Substitutions in a minibinder designed against a bacterial acetaldehyde dehydrogenase

Target sequence: MGEVRATPAALALLKEIVADHGPVLFHQSGGCCDGSAPMCYPQGEFRIGESDVQLGEIAGMPVYISGPQYAVWKHTDLIIDAIPGLGGGQFSLDNGRPMRFLTRSEICERP

Starting binder sequence (84 residues): GTTPIYAMAGPHYHYEMAIYPDGSAELAAKDEYNRTRMEVKLDANGNVTETRGSRESLRRAVREARDYDREYSPEFQRFIDALQ

Predicted starting complex, target first:
């Protein structure tokens, strides 16, 4: 399995969100390409599914992926970035902000 | 009060769902770029109060998701029943 990392822009957005809402987590439920987004949820509100897989952490906040998406991403490093634009999720904490999270991918070269 | 949030994959869309303590609920179907393509909201009595997208398209998509994801099939069924 590849690693999960964050760009400086994503860490800056995350810091603002944590200041406003407390501890969060990330969840990737869909997407197959660069430009998909993990959702950012408050830890106390999100219900982790039985098929969800924890990929790692960003700034101490867990990053999950749904089981079907894990099969798509298992050979890829997942990079959480942030860019200008409106957030993509209905309940994601980046929604309504001038910056939004997005996923970038790098193929992980493992022997 | 906090609202339980769920997220899961489906065969064509992926979904965000909220089920509120009063029994009302929301479901959003998102494309691969996380844009909400369809959504449905239910009141506490299970009646549809808002939609984005046709009821027929919503019902078809949610039925496919129900069959795809066994963990959340009961929750998807609530929306299917409401969208008749």
């Amino acid at each position: 399995m590849g690693e999960v990392r964050a760009t400086p822009a994503a860490l800056a957005l995350l810091k603002e969100i944590v200041a406003d809402h407390g501890p969060v987590l990330f969840h990737q439920s869909g997407g197959c390409c660069d430009g998909s987004a993990p959702m950012c949820y408050p830890q106390g509100e999100f219900r982790i599914g039985e098929s969800d897989v924890q990929l790692g952490e960003i700034a101490g906040m867990p990053v999950y992926i749904s089981g079907p998406q894990y099969a798509v991403w298992k050979h890829t490093d997942l990079i959480i970035d942030a860019i200008p634009g409106l957030g993509g999720g209905q309940f994601s904490l980046d929604n309504g902000r001038p910056m939004r999270f997005l996923t970038r991918s790098e193929i992980c070269e493992r022997p | 009060g906090t609202t339980p949030i769920y997220a899961m994959a489906g065969p064509h869309y992926h979904y965000e769902m909220a089920i509120y303590p009063d029994g009302s609920a929301e479901l959003a179907a998102k494309d691969e770029y996380n844009r909400t393509r369809m959504e449905v909201k239910l009141d506490a009595n299970g009646n549809v109060t808002e939609t984005r997208g046709s009821r027929e398209s919503l019902r078809r998509a949610v039925r496919e998701a129900r069959d795809y994801d066994r963990e959340y099939s009961p929750e998807f069924q609530r929306f299917i029943d409401a969208l008749q």

The site on the acetaldehyde dehydrogenase comprised the strand residues H27, M39 and Y41, the helical residue P68, and surrounding loops, notably S29 to G31, G44 to S51 and G88 to S92. In the starting design, the binder's first strand ran alongside target E45 to R47, and its second strand faced target S29, Y41 and F91. All structures and effects described here were predicted, and none rests on a binding measurement.

Each variant was compared with the reference, meaning the best design up to that point, initially the starting design. Below, residues belong to the binder unless marked as the target's.

1. Y6H/E26K was predicted to bind far worse than the reference. Y6, in the first strand, had rested against target R47, and E26, in the third, against target F91. Histidine offers an arginine a smaller ring to lie on, and lysine reverses the charge at position 26. The variant could not be placed reliably on the target, so its contacts were unknown, and neither substitution could be singled out.

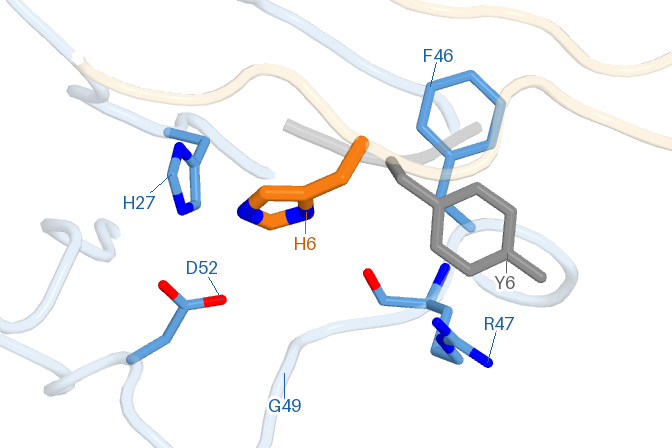
Y6->H near target F46, R47 and G49, with the old side chain in gray, the new one in orange and target residues in blue. Dashes in these pictures mark polar contacts in a single prediction; the text counts only contacts that most of the models share.

2. With I5L/Y20W/E71R, computed binding went down. L5 kept the backbone hydrogen bonds to target E45 and R47 and still lay against the target's aromatic Y41, F46 and F91, but lost the packing of I5 against target E45. W20 met target F91, which Y20 had only grazed. R71 stayed beside target G49 but gave up the packing and backbone hydrogen bond that E71 had made with target E50. These losses may have outweighed any benefit from the larger ring or from removing a like charge near target E50.

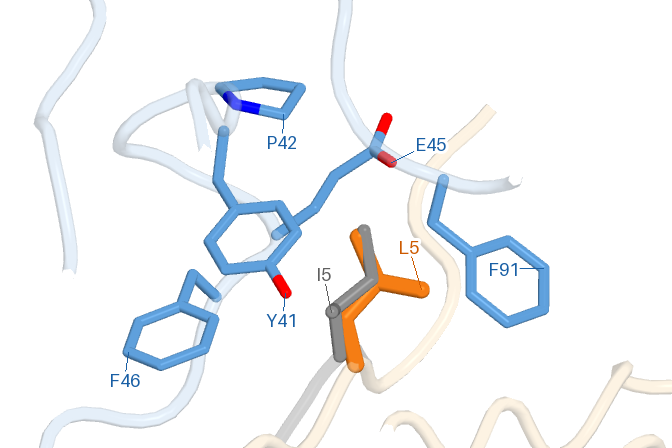
I5->L among target Y41, E45, F46 and F91.

3. H14N/E16Y/N34W came out far behind in the prediction. All three original side chains were polar partners of the target: H14 had hydrogen-bonded to target S29 and the G30 backbone, E16 to target Y41 and the Q90 and F91 backbone, and N34 to the target A37 backbone. No dependable model of the complex emerged. Shortening one side chain and putting bulky rings in place of the others plausibly disrupted these bonds.

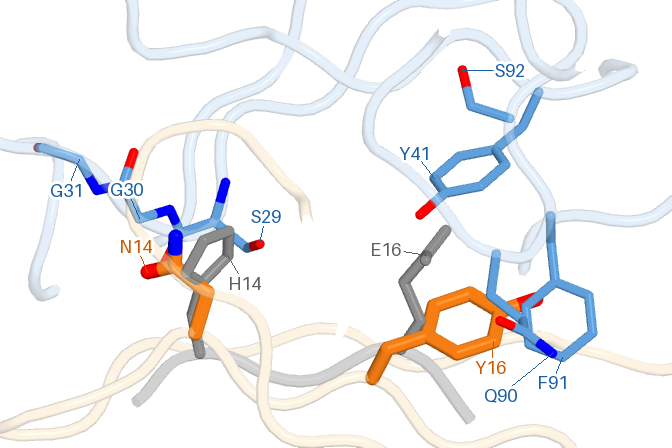
E16->Y and H14->N, superposed on the reference pose, with target S29, G30, Y41, Q90 and F91.

4. P4L/E56A left computed binding essentially unchanged and was not carried forward. P4 had lain against target R47, whereas L4 only brushed target E45. Position 56, in the first helix, had no lasting contact with the target in either form. Elsewhere, E71 gained a hydrogen bond to the target S51 backbone. The proline therefore appeared dispensable.

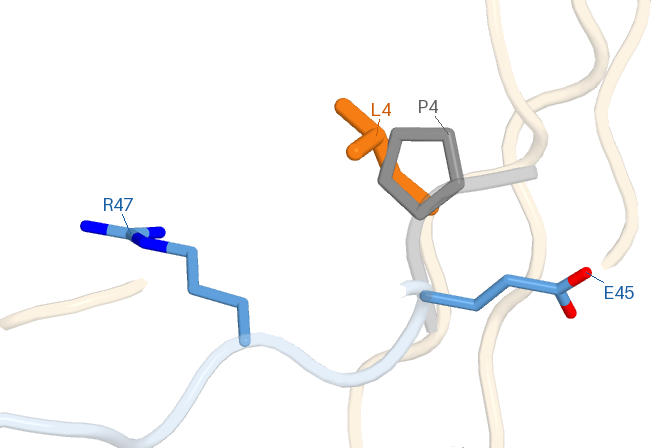
P4->L beside target E45 and R47.

5. A7Y/A28S/E32S was predicted to impair binding severely. The methyl group of A7 had fitted against target H27, Y41 and F46, while A28 and E32 had been marginal to the interface. The variant's position on the target was uncertain. A tyrosine probably could not fit among those target rings, although the two serines were not tested separately.

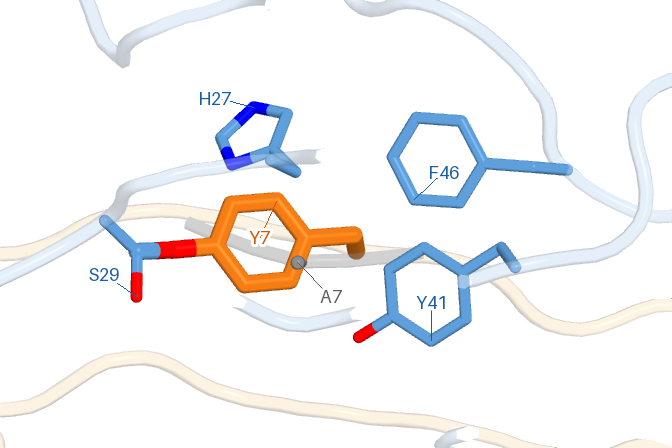
A7->Y with target H27, S29, Y41 and F46.

6. Computed binding went down sharply with I5T/Y15F/Y33L. I5 had sat among target Y41, F46 and F91, whereas Y15 and Y33 had only skimmed target S29 and D34, respectively. No reliable binding mode was found. Threonine is branched like isoleucine but is smaller and polar, which makes it a poor match for an aromatic patch and the likeliest cause.

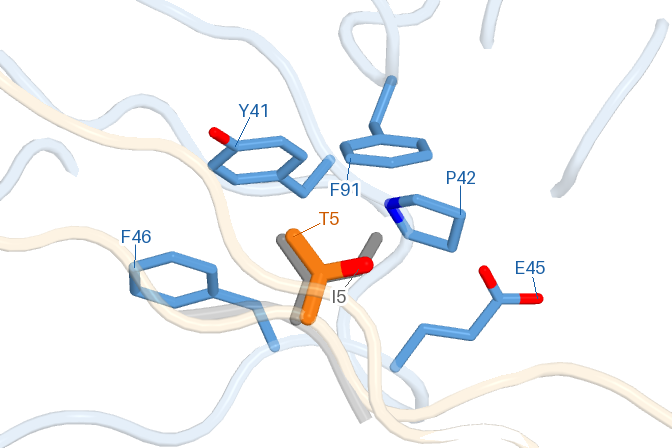
I5->T facing target Y41, P42, F46 and F91.

7. T2N/H14Q was predicted to bind worse. Position 2 remained at the fringe, near target E45. Q14 still lay against target S29 and G30 and bonded to the G30 backbone, but the histidine's hydrogen bond to target S29 was gone, and A9 lost its contact with target P68. Glutamine seemed an incomplete replacement for histidine, though the decline could not be assigned to any one contact.

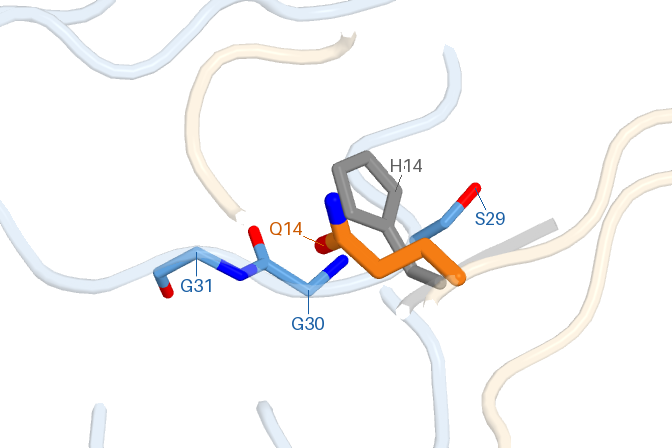
H14->Q next to target S29, G30 and G31.

8. A9P/E16Q/E71P was predicted to diminish binding greatly. A9 had touched target P68, E16 had bonded to target Y41 and the Q90 and F91 backbone, and E71 had lain along target G49 and E50. The modelled complex was too uncertain to yield new contacts. Glutamine lacks the charged carboxylate that suits backbone NH groups, and the prolines could have distorted their loops; either might account for the result.

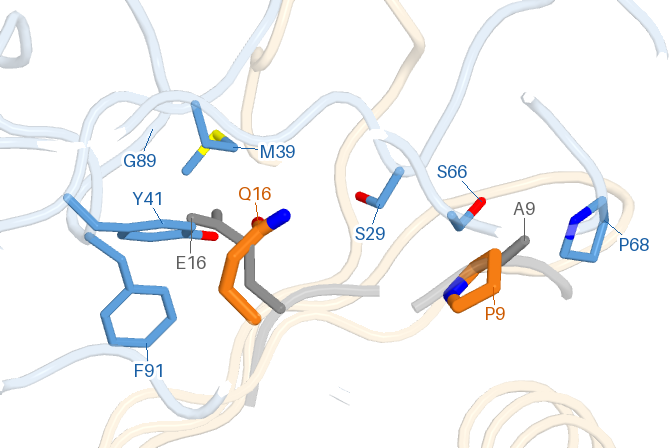
E16->Q and A9->P with target M39, Y41, P68, G89 and F91.

9. I5V/Y20E/E26D came out far behind in the prediction. All three positions had bordered target F91, with I5 and E26 in firm contact and Y20 in slight contact. The variant had no well-defined position on the target. Each substitution removed nonpolar surface, which may have left that phenylalanine poorly covered and flanked by carboxylates.

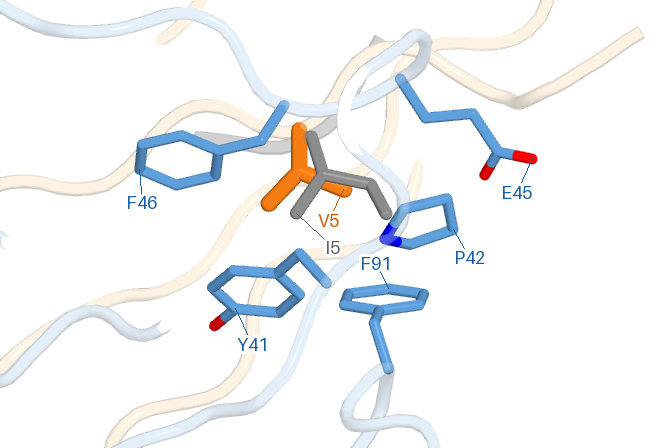
I5->V, superposed on the reference pose, with target Y41, E45, F46 and F91.

10. I5M/Y72D was predicted to bind much worse. I5 had combined aromatic contacts with backbone pairing, while Y72 had only grazed target R47 and G49. No trustworthy complex was obtained. Methionine is hydrophobic but more flexible than isoleucine and less inclined to form a strand. D72 may also have contributed by adding negative charge near target E50.

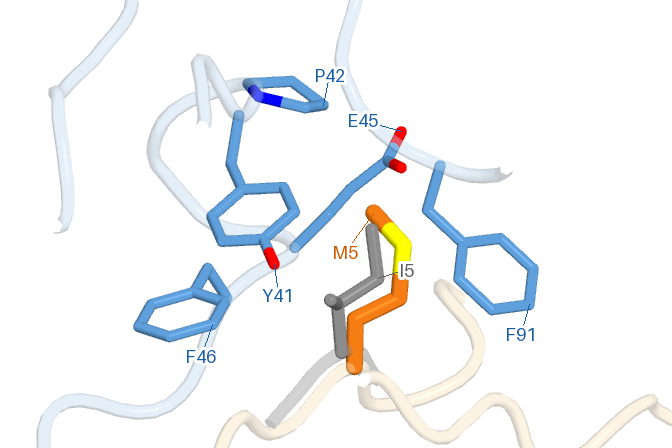
I5->M beside target Y41, P42, F46 and F91.

11. With I5T/E26L, computed binding dropped steeply. Both original residues had touched target F91, and the variant could not be positioned with any certainty. Leucine should be chemically compatible with a phenylalanine neighbour, so suspicion fell on the threonine shared with variant 6, although I5->T was never tested alone.

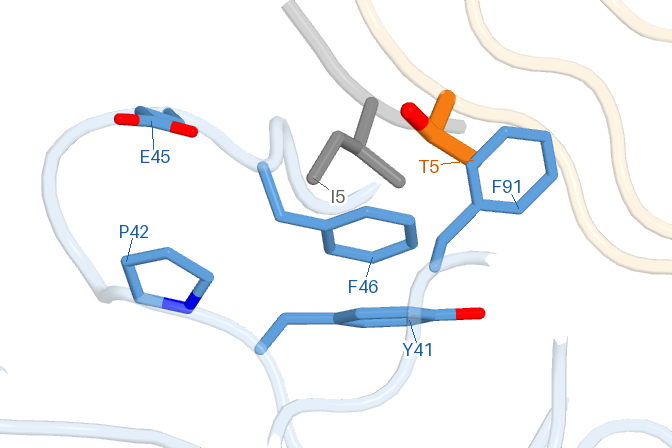
I5->T among target Y41, E45, F46 and F91.

12. T2R/A7L/E16M was predicted to impair binding strongly. T2 had been peripheral, but A7 had sat close against target H27, Y41 and F46, and methionine could not reproduce the hydrogen bonds of E16. No credible arrangement of the complex was found. Crowding at position 7 and loss of the carboxylate at position 16 would agree with variants 3, 5 and 8.

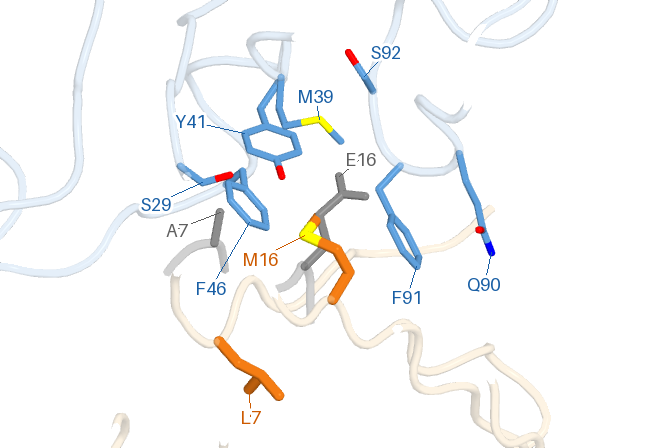
E16->M and A7->L with target M39, Y41, F46, Q90 and F91.

13. P4S/A18K/E26V was predicted to bind far better and became the reference. S4 formed a hydrogen bond to target R47, against which proline had only rested. K18 and V26 both retained contact with target F91. T3 gained packing against target E45, and E16 lost its packing against target Q90. Valine and the long aliphatic stem of lysine plausibly gave target F91 a more hydrophobic surround, and removing E26 may have eased repulsion from target E45. The individual contributions were not separated.

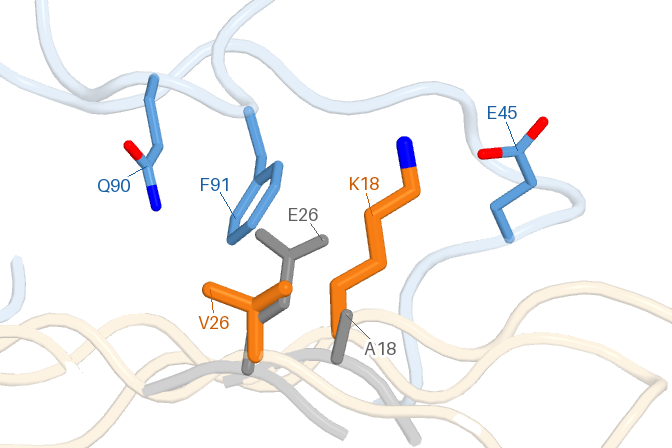
E26->V and A18->K near target E45, Q90 and F91.

14. S4E/Y33F/N34Y came out far behind the new reference in the prediction. E4 touched target R47 but, despite its complementary charge, lost the serine's hydrogen bond. F33 reached target G35. Y34 gave up the bond to the target A37 backbone and the contact with target G88, and bonded to target S29 and G30 instead. Meanwhile H14 lost its bond to target S29, and E16 lost its contact with target G89 and its bond to the Q90 backbone. The tyrosine may have displaced established interactions, and new packing of E16 against target M39 and A28 against target F91 evidently did not compensate.

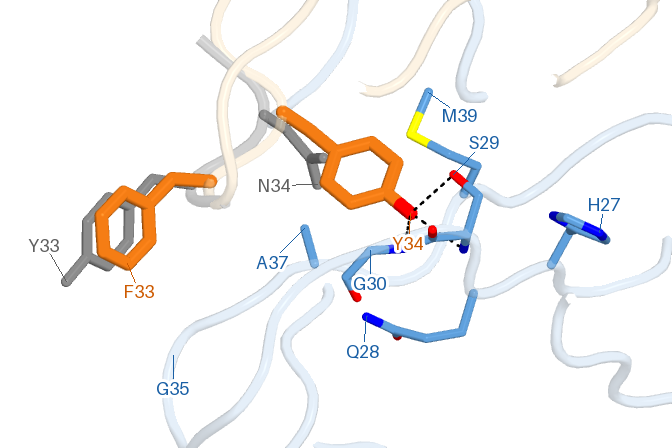
N34->Y and Y33->F with target S29, G30, G35, A37 and M39.

15. H14L/E39H/E71Q was predicted to bind about as well as the reference, which was retained. L14 touched target S29 without a hydrogen bond and no longer reached target G30. H39 lost the bond that E39 had made to target Q90. Q71 kept its contact with target G49 and its bond to the E50 backbone, but not the bonds to target S51. The contacts did not explain the neutral result, which suggested that these polar interactions were individually modest or were offset by the removal of negative charge.

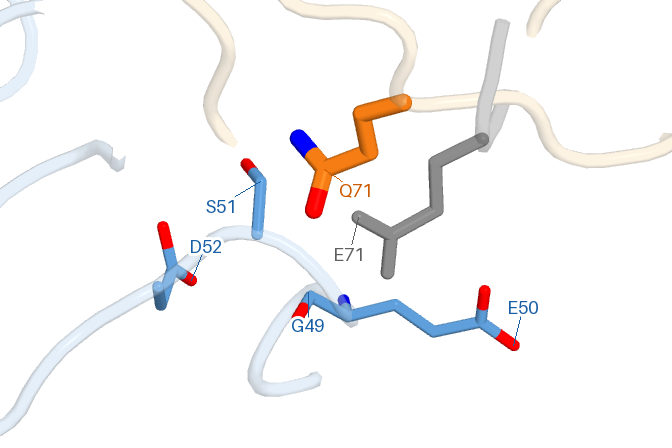
E71->Q alongside target G49, E50, S51 and D52.

16. Computed binding went down by a wide margin with I5N/D69H. I5 had lain against target Y41, E45 and F46, and D69 had hydrogen-bonded to target S51. The variant's binding mode was unresolved. A small polar amide is poorly suited to the aromatic patch, in keeping with the earlier variants at position 5, though the change at position 69 may have added to the loss.

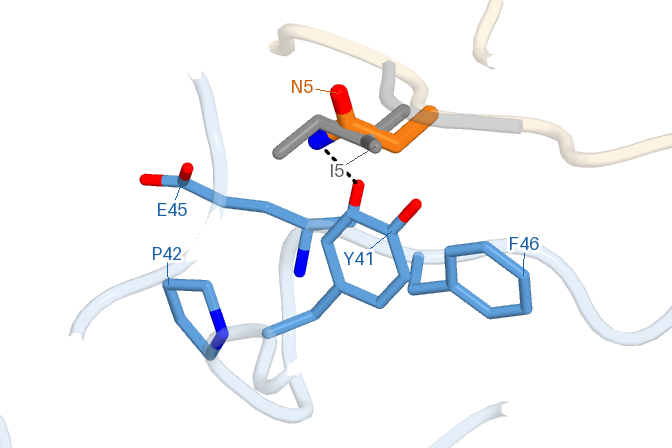
I5->N with target Y41, P42, E45 and F46.

17. K30L/E39L was predicted to improve binding and was adopted as the reference. K30 had only brushed target M39, Y41 and G89, whereas L30 settled against target G89. L39 replaced the glutamate's hydrogen bond to target Q90 with packing against the same residue, and N34 gained a backbone-to-backbone hydrogen bond with target G89. Glycine leaves its backbone exposed to close approach, so the leucines may have provided a nonpolar surface on which this glycine-rich target loop could lie.

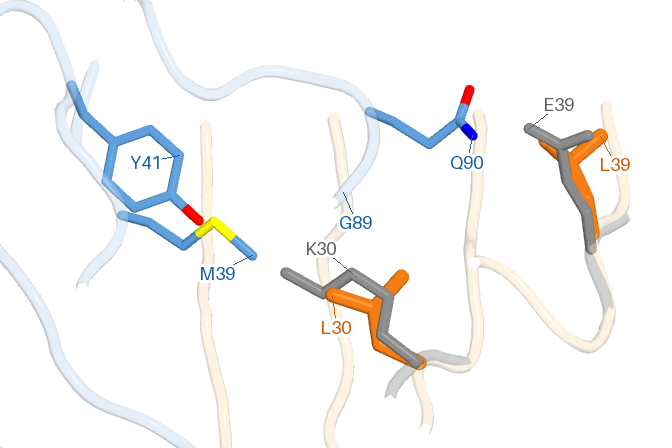
K30->L and E39->L near target M39, Y41, G89 and Q90.

18. Y6Q/T36Y was predicted to diminish binding substantially. Q6 kept contact with target R47 and added a hydrogen bond to it, but S4 lost its own bond to that arginine. Y36 lay against target Q90 without the threonine's hydrogen bond, and N34 lost its contact with target G88 and its backbone bond with target G89. A new salt bridge from K18 to target E45 and packing of N34 against target A37 did not offset this. Either the missing ring at position 6 or the added bulk beside the target's glycine-rich loop could have been responsible.

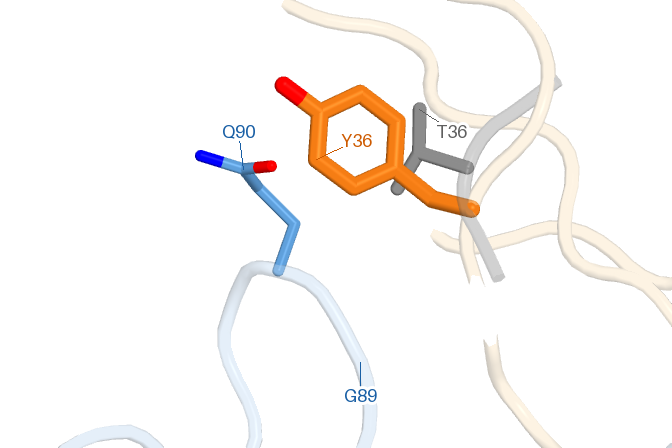
T36->Y beside target G89 and Q90.

The best design overall was variant 17, which carried P4S/A18K/E26V/K30L/E39L. It was predicted to bind far better than the starting design, and its interface was modelled with confidence.

Final binder sequence: GTTSIYAMAGPHYHYEMKIYPDGSAVLAALDEYNRTRMLVKLDANGNVTETRGSRESLRRAVREARDYDREYSPEFQRFIDALQ

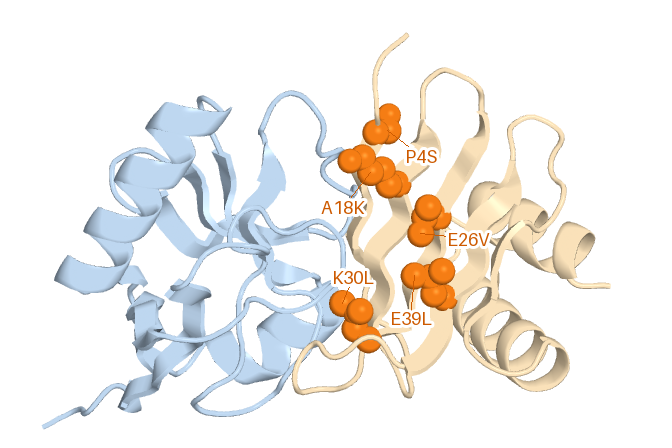
The final complex, with the target in pale blue, the binder in pale orange and the side chains that differ from the start as orange spheres.

The predictions favored a binder that paired a strand with the backbone of target E45 and R47 and covered target Y41 and F46 with isoleucine at position 5 and a small residue, alanine, at position 7. They also favored glutamate at position 16, bonded to target Y41 and the Q90 and F91 backbone. Around this core, the preferred combinations placed serine at position 4 and tyrosine at position 6 against target R47, and aliphatic surface at positions 18, 26, 30 and 39 against target G89 to F91. Compact polar residues, N34 and T36, supplied hydrogen bonds to the same target loop. Positions 14 and 71 tolerated leucine and glutamine in one combination.

The predictions disfavored every variant that replaced I5, even with another hydrophobic residue, as well as those that enlarged A7, removed the E16 carboxylate or put an aromatic ring at position 34 or 36. Because substitutions were always made in groups, these preferences for individual positions remain inferences.